The target is bis(5'-nucleosyl)-tetraphosphatase [asymmetrical], from Eumetazoa: MALQQRACGLVIFRRFQDTVQYLLMQTSYGEHHWTPPKGHVDPGESDMETAVRETREEAGFVPGDLKIFENAKQEMAYKVNGVPKIVIYWLAELIDPGKSVKLSNEHQAFEWLPLREACNLAKYSEMREALNEFDRYISENLL

The starting design is a 64-residue minibinder: NDEEALEALRAARAYLEVFQQAERLKRYLRRNVDSMSPEERAQRQAQLRQLLETLNRMNADGRF

Predicted structure:
């Protein structure tokens, strides 16, 4: 058994009323942390396949709902109870900014937040750094 | 020391075992969503929640 965890997700933004807003989702268990949709790689899946599957399962967005920016990727690595964990995010845009999020049982709330508020809700510096880098990518390449 | 290193490895392995149980149950729920009675689904979801709470108590992944 490998002593490593690998999770993949999408940092999803929308353009709403001339602002960029990021999707954060609150877990329904534990300390109720806020993260973008993500989950662990299944046997035989690629990282991108995992990110897409987890986004559909947790937020209800299918690939046709999203513009995924394959050149905008953030990777973070840390340990959970001594076990190495890698988390990979790609940036994606929700094309229809009004499309509803459909929560799974693993989450109890979601928020669409501009950068500053998203960073305040994200508890850990690694996530804040990733959000800042994605926001820079958006401002430099997409706006 | 060697004793602290061995205990850390045991703790990491214990955590990973619960983690794998939770991941297997998630896959089971996903694969059987259409064939499961509402009662069985609720039972399995409660089991999953308990595993996730256990992982959280073991300094589990709830981070971003």
């Amino acid at each position: 058994m490998a002593l490593q965890q690998r999770a993949c997700g999408l940092v999803i933004f929308r353009r709403f009323q001339d602002t960029v807003q990021y999707l954060l989702m609150q877990t329904s268990y534990g300390e109720h942390h806020w993260t973008p949709p993500k989950g662990h790689v299944d046997p035989g899946e690629s990282d991108m396949e995992t990110a897409v599957r987890e986004t559909r399962e947790e937020a209800g967005f299918v690939p046709g709902d999203l513009k995924i920016f394959e050149n905008a990727k953030q990777e973070m690595a840390y340990k959970v109870n001594g076990v190495p964990k890698i988390v990979i995010y790609w940036l994606a845009e929700l094309i229809d900014p009004g499309k509803s999020v459909k929560l799974s049982n693993e989450h109890q709330a979601f928020e669409w937040l501009p950068l500053r508020e998203a960073c305040n809700l994200a508890k850990y510096s690694e996530m804040r750094e990733a959000l800042n880098e994605f926001d820079r990518y958006i401002s430099e390449n997409l706006l | 020391n060697d004793e602290e290193a061995l205990e850390a490895l045991r703790a990491a392995r214990a955590y990973l075992e619960v983690f794998q149980q939770a991941e297997r149950l998630k896959r089971y729920l996903r694969r059987n969503v259409d064939s499961m009675s509402p009662e069985e689904r609720a039972q399995r979801q409660a089991q999953l929640r308990q595993l996730l709470e256990t992982l959280n108590r073991m300094n589990a992944d709830g981070r971003f």

The site combines hydrophobic and charged surfaces. Binder helix 1 runs from target L3, V80 and V83, past Q5 and H40, to a largely acidic patch around D42 and E57. Helix 2 lies against the target loop bearing Y29, and the binder's C-terminal loop reaches target Y78, Y124 and E126.

All structures and outcomes here come from computational prediction, with no binding measured. Each variant is built on and compared with the incumbent, the best design so far.

## Variant 1: L16V and R30G

With L16V and R30G in helix 1, predicted binding is much weaker. In the incumbent, binder L16 rests against target L3, and binder R30 forms salt bridges with target D42 and E57. The variant cannot be placed reliably, so any explanation is an inference: valine has less reach, while glycine removes the charge and tends to destabilize helices.

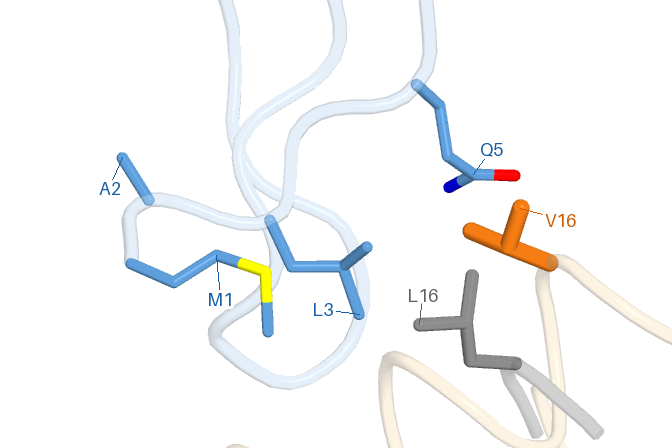
L16V near target L3 and Q5, with the old side chain in gray, the new one in orange and target residues in blue. Each close-up shows one of several predicted models, with close polar atoms joined by dashes; the text goes by what most predictions agree on, which may be fewer bonds.

## Variant 2: A12F and K26R

A12F and K26R, also in helix 1, are predicted to be severely damaging. Binder A12 originally grazes target N81 and V83, and binder K26 just reaches target E106. No dependable complex emerges afterwards. A phenyl ring may be too bulky at position 12, although the arginine could also contribute.

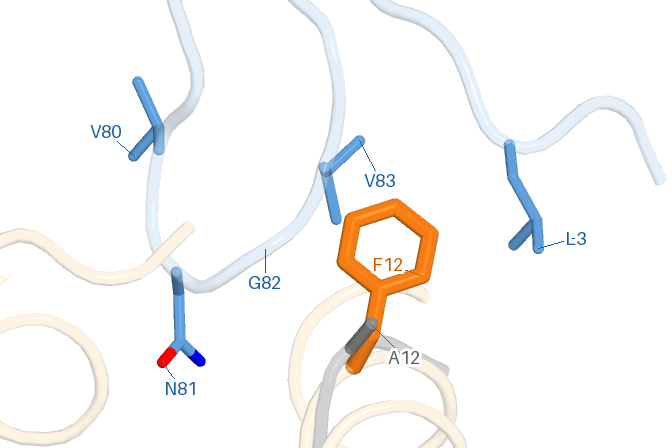
A12F beside target V80, N81 and V83, with the variant superimposed on the earlier design's pose.

## Variant 3: Q20I and N59H

Combining Q20I in helix 1 with N59H in the terminal loop reduces predicted binding. Binder Q20 has no consistent partner, and binder N59 only brushes target V80 and N81. These sparse contacts do not explain the loss, and the variant's placement is uncertain.

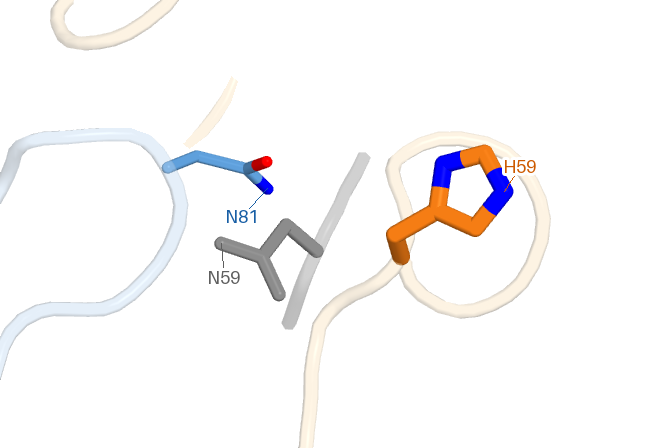
N59H next to target N81.

## Variant 4: R49H and N56S

The helix 2 mutations R49H and N56S are predicted to improve binding. Binder H49 keeps the arginine's hydrogen bond to the backbone of target S28 and adds packing against target Y29, whose aromatic ring plausibly suits a histidine neighbor. Binder S56 only skims target G30, where the asparagine packed.

The binder also shifts: its L52 meets target E106, and its F64 gains a backbone hydrogen bond to target K85 while leaving M76, Y124 and M127. Neither mutation can be credited alone, and both pass into the new incumbent.

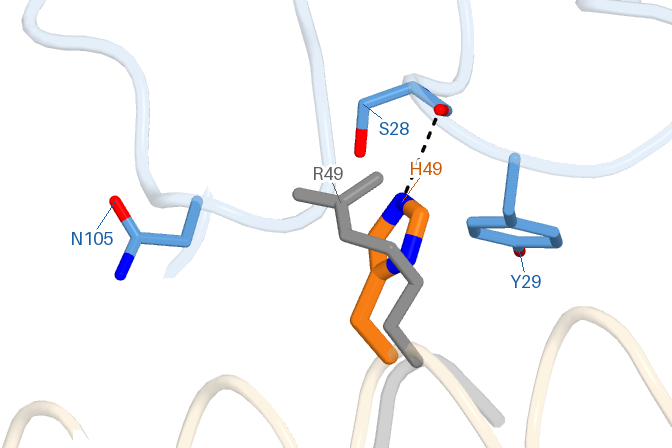
R49H with target S28, Y29 and N105.

## Variant 5: E23V and R63K

Predicted binding is weaker with E23V in helix 1 and R63K in the terminal loop. Valine preserves contact with target H40 and removes a negative charge near target D42. Lysine, like arginine, lies against target Y78 and Y124 and pairs with E126. Binder K26 even gains salt bridges to target E54 and E58, so the contacts leave this result unexplained.

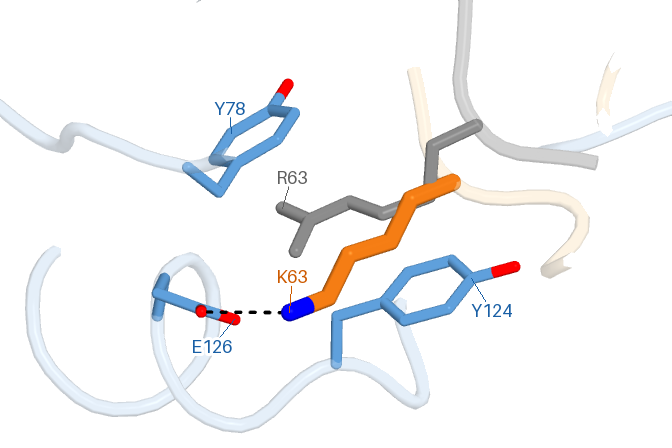
R63K among target Y78, Y124 and E126.

## Variant 6: Y15F and E53R

Y15F in helix 1 and E53R in helix 2 greatly reduce predicted binding. In the incumbent, binder Y15 sits against target V80 and N81, while binder E53 contacts target Y29 and hydrogen-bonds to the backbone of target G30. Losing the tyrosine hydroxyl or the glutamate's hydrogen-bond acceptor could matter, but there is no trustworthy new pose to inspect.

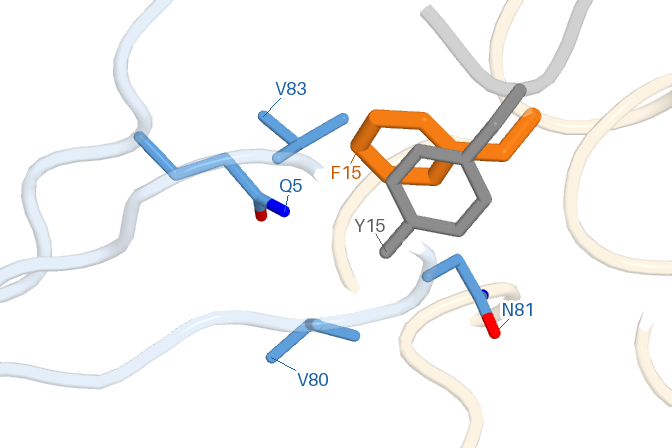
Y15F near target Q5, V80, N81 and V83.

## Variant 7: E23L and E53F

Introducing E23L in helix 1 and E53F in helix 2 is predicted to impair binding. Leucine maintains the contact with target H40. Phenylalanine hardly engages target Y29 and cannot make the glutamate's hydrogen bond to target G30, and binder F64 loses its bond to target K85. These lost polar contacts may account for the decline.

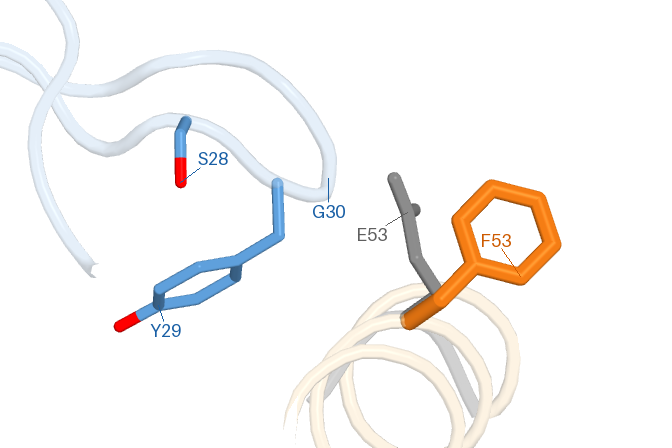
E53F beside target S28, Y29 and G30.

## Variant 8: F19L and V33R

Predicted binding is stronger with F19L and V33R in helix 1. Binder L19 fits against target Q5 and H40, as the phenylalanine did, and binder position 33 has no persistent contact before or after. Binder F64 loses its bond to target K85, so the contacts offer no clear reason for the gain. Leucine may fit more comfortably, or arginine may complement the acidic patch from a distance. Both mutations are kept.

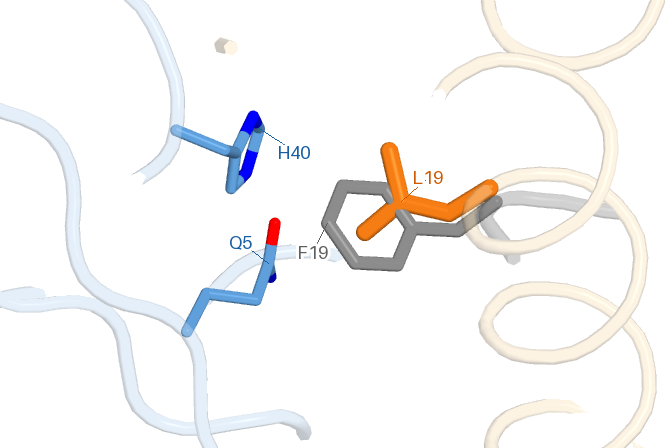
F19L against target Q5 and H40.

## Variant 9: L19F and D61E

The reversion L19F, together with D61E in the terminal loop, weakens predicted binding. The restored ring still meets target Q5 and H40, while binder E61 loses the aspartate's glancing contact with target K123 and Y124. This is consistent with a preference for leucine at position 19, although the second mutation prevents a clean test.

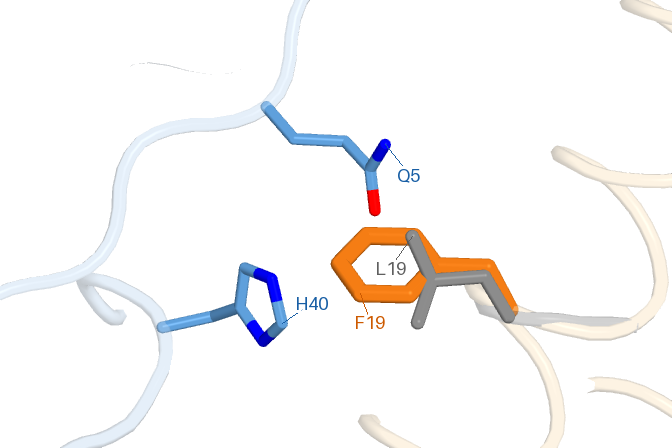
L19F against target Q5 and H40.

## Variant 10: R30D and Q45L

R30D in helix 1 and Q45L in helix 2 are predicted to impair binding severely. Aspartate replaces the positive partner of target D42 and E57 with a charge likely to repel them. Leucine cannot reproduce the hydrogen bond from binder Q45 to target N105. Either loss could explain why no reliable binding arrangement is found.

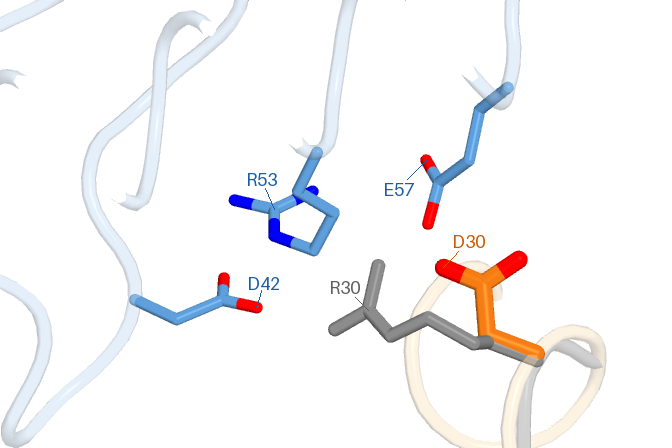
R30D near target D42, R53 and E57, with the variant overlaid on the earlier design's pose.

## Variant 11: N59S and D61E

In the terminal loop, N59S and D61E are predicted to be advantageous. Binder S59 touches target V80 more lightly than the asparagine did, and binder E61 gains a backbone hydrogen bond to target H33. Farther away, binder Y15 now packs against and hydrogen-bonds to target Q5, and binder R30 adds packing with target E57, though binder F64 loses a backbone bond to target Y78.

D61E also appears in variant 9, so its effect may depend on context, perhaps on a smaller neighbor that lets the loop resettle. Both mutations join the incumbent.

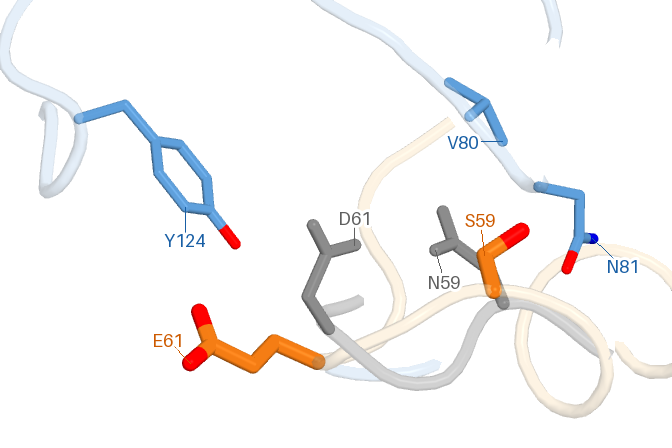
D61E and N59S with target V80, N81 and Y124.

## Variant 12: E23I and L52K

Predicted binding is essentially unchanged by E23I in helix 1 and L52K in helix 2. Isoleucine stays against target H40 and removes the like charge near D42. Lysine retains contact with target Y29 and adds a salt bridge to E106. Binder K26 gains a bridge to target E58, but binder R27 and R30 lose packing on the acidic patch. Gains and losses may cancel, and the incumbent stays.

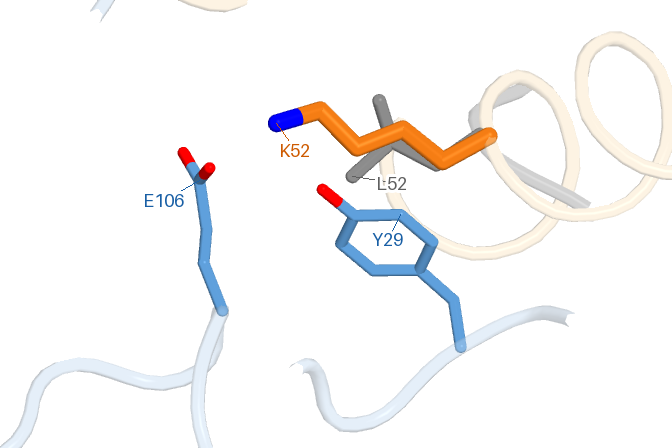
L52K with target Y29 and E106.

## Variant 13: L19H and R63H

With L19H in helix 1 and R63H in the terminal loop, predicted binding is sharply reduced. Both histidines keep the earlier packing partners, and they add hydrogen bonds to target Q5 and Y78, respectively. However, the salt bridge from binder R63 to target E126 disappears. That loss, or the cost of taking a polar side chain out of water at position 19, may outweigh the new bonds.

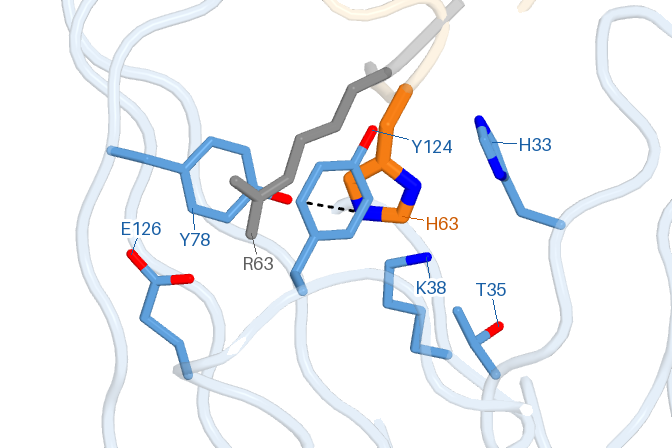
R63H among target H33, Y78, Y124 and E126.

## Variant 14: L19M and E53Q

The pair L19M and E53Q, one in each helix, is predicted to be highly damaging. Methionine makes only marginal contact with target Q5 and H40, and glutamine gives up the glutamate's hold on target Y29 and G30. The binder moves, and its K26 loses a salt bridge to target E106. Even conservative replacements can apparently unsettle both helices.

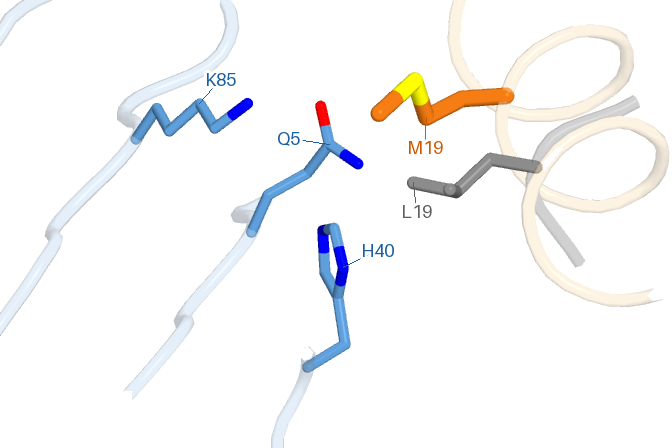
L19M near target Q5, H40 and K85.

## Variant 15: R30Q and E53D

R30Q in helix 1 and E53D in helix 2 give weaker predicted binding. Binder D53 preserves the contacts with target Y29 and G30. Binder Q30 hydrogen-bonds to target R53 but forfeits the salt bridges to target D42 and E57. The missing charge is the likelier cause, perhaps cushioned by a new bridge from binder R33 to target E57.

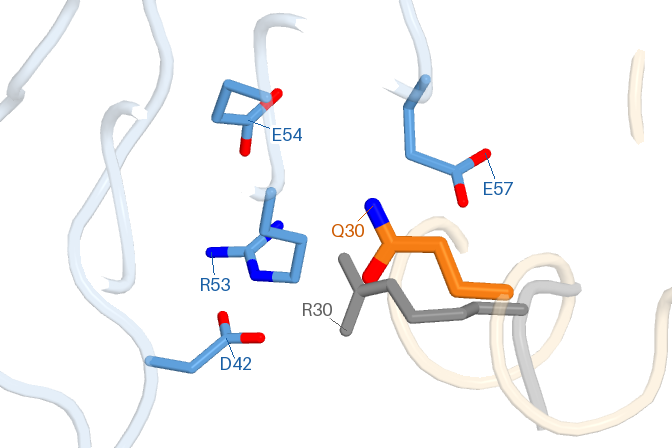
R30Q facing target D42, R53, E54 and E57.

## Variant 16: L52R and E61D

Predicted binding is reduced by L52R in helix 2 and the loop reversion E61D. Arginine keeps the contact with target Y29 and pairs with E106. Binder D61 lies against target V80 without the backbone bond to H33, and binder Y15 disengages from target Q5. Undoing these contacts from variant 11 may cost more than the new salt bridge returns.

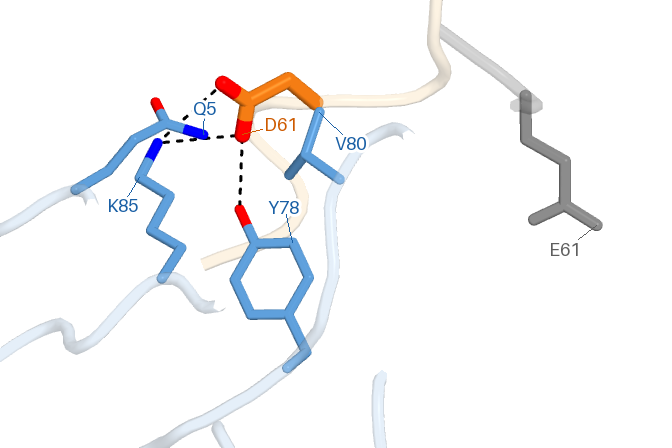
E61D near target Q5, Y78, V80 and K85, with the old binder superimposed on the new pose.

## Variant 17: R30Q and L52I

When R30Q is paired with L52I in helix 2, predicted binding is far weaker. The incumbent uses these positions to engage target D42, E57 and Y29, whereas the variant has no well-defined placement. The drop is larger than in variant 15, suggesting that the accompanying mutation matters. Beta-branched isoleucine may suit the helix or target Y29 less well than leucine.

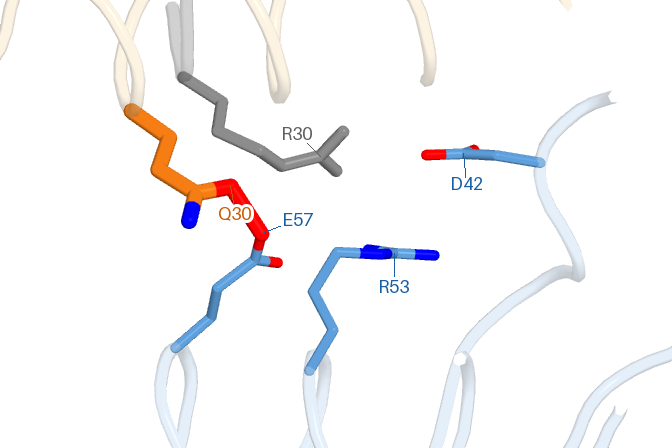
R30Q beside target D42, R53 and E57.

## Variant 18: Y15D and S56K

Y15D in helix 1 and S56K in helix 2 are predicted to impair binding greatly. Aspartate removes the aromatic side chain that covers target Q5, V80 and N81, while lysine adds bulk where serine only skirts target G30 and E31. The lost ring seems the more probable cause, but the modelled complex is too uncertain to confirm it.

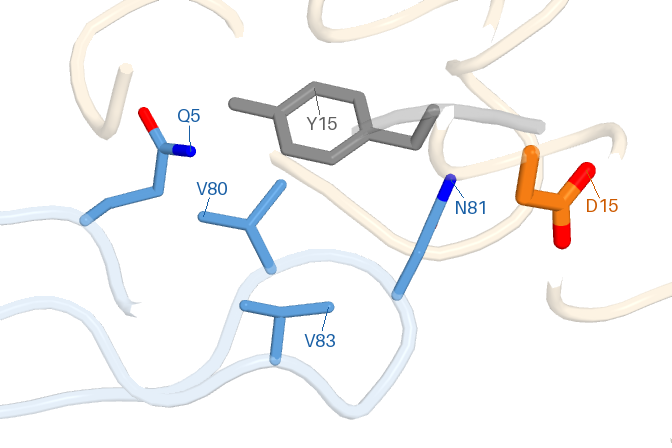
Y15D with target Q5, V80, N81 and V83.

## Variant 19: L16F and L52T

L16F in helix 1 and L52T in helix 2 are predicted to be damaging. Phenylalanine keeps the leucine's packing with target L3 but not with V83, and threonine still meets target Y29. The pose changes, separating binder Y15 from target Q5 and binder L19 from target H40. The altered side-chain sizes may push helix 1 out of place.

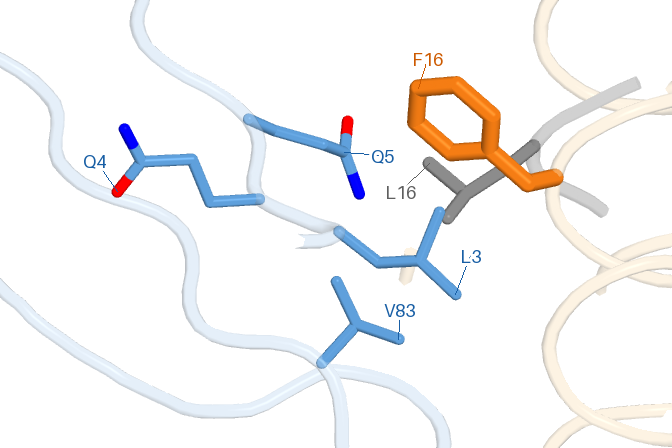
L16F near target L3, Q5 and V83.

## What the target wants from a binder

The best design is variant 11, which carries F19L, V33R, R49H, N56S, N59S and D61E. Its predicted binding is much stronger than that of the starting design, and its interface is modelled with confidence.

Its sequence is: NDEEALEALRAARAYLEVLQQAERLKRYLRRNRDSMSPEERAQRQAQLHQLLETLSRMSAEGRF

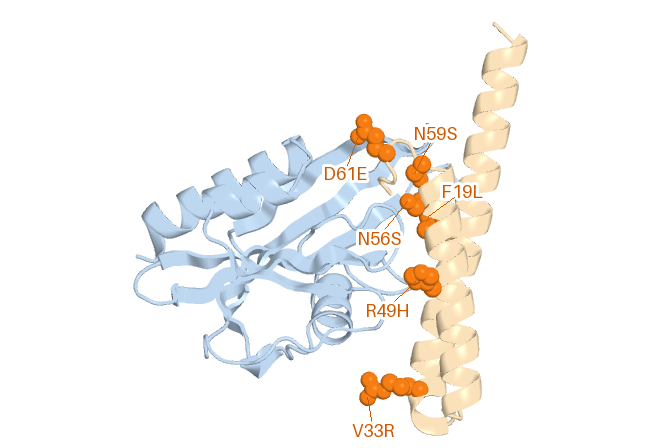
The final complex, with the target in pale blue, the binder in pale orange and the side chains that differ from the start as orange spheres.

On helix 1, the predictions favor a hydrophobic stretch followed by positive charge. Binder Y15 offers a ring to target V80 and N81 and a hydrogen bond to Q5. Leucine suits binder position 16, against target L3 and V83, and position 19, against target Q5 and H40. Binder K26 pairs with target E106, binder R27 with target D42, and binder R30 with target D42 and E57.

On helix 2, the favored arrangement gathers binder H49, L52 and E53 around target Y29, with hydrogen bonds from binder E53 to the backbone of target G30 and from binder Q45 to target N105. The terminal loop does best with a small S59 alongside E61. Binder M58, E61 and F64 contribute backbone hydrogen bonds, and binder R63 lies against target Y78 and Y124 while pairing with E126.

The predictions disfavor variants that remove the positive charge at binder position 30 or the acid at 53, or that replace Y15, L16, L19 or R63. Hydrophobic replacements for binder E23 and added salt bridges from position 52 bring no net predicted gain in the combinations tried. Because the mutations come in pairs, each preference at a single position remains an inference.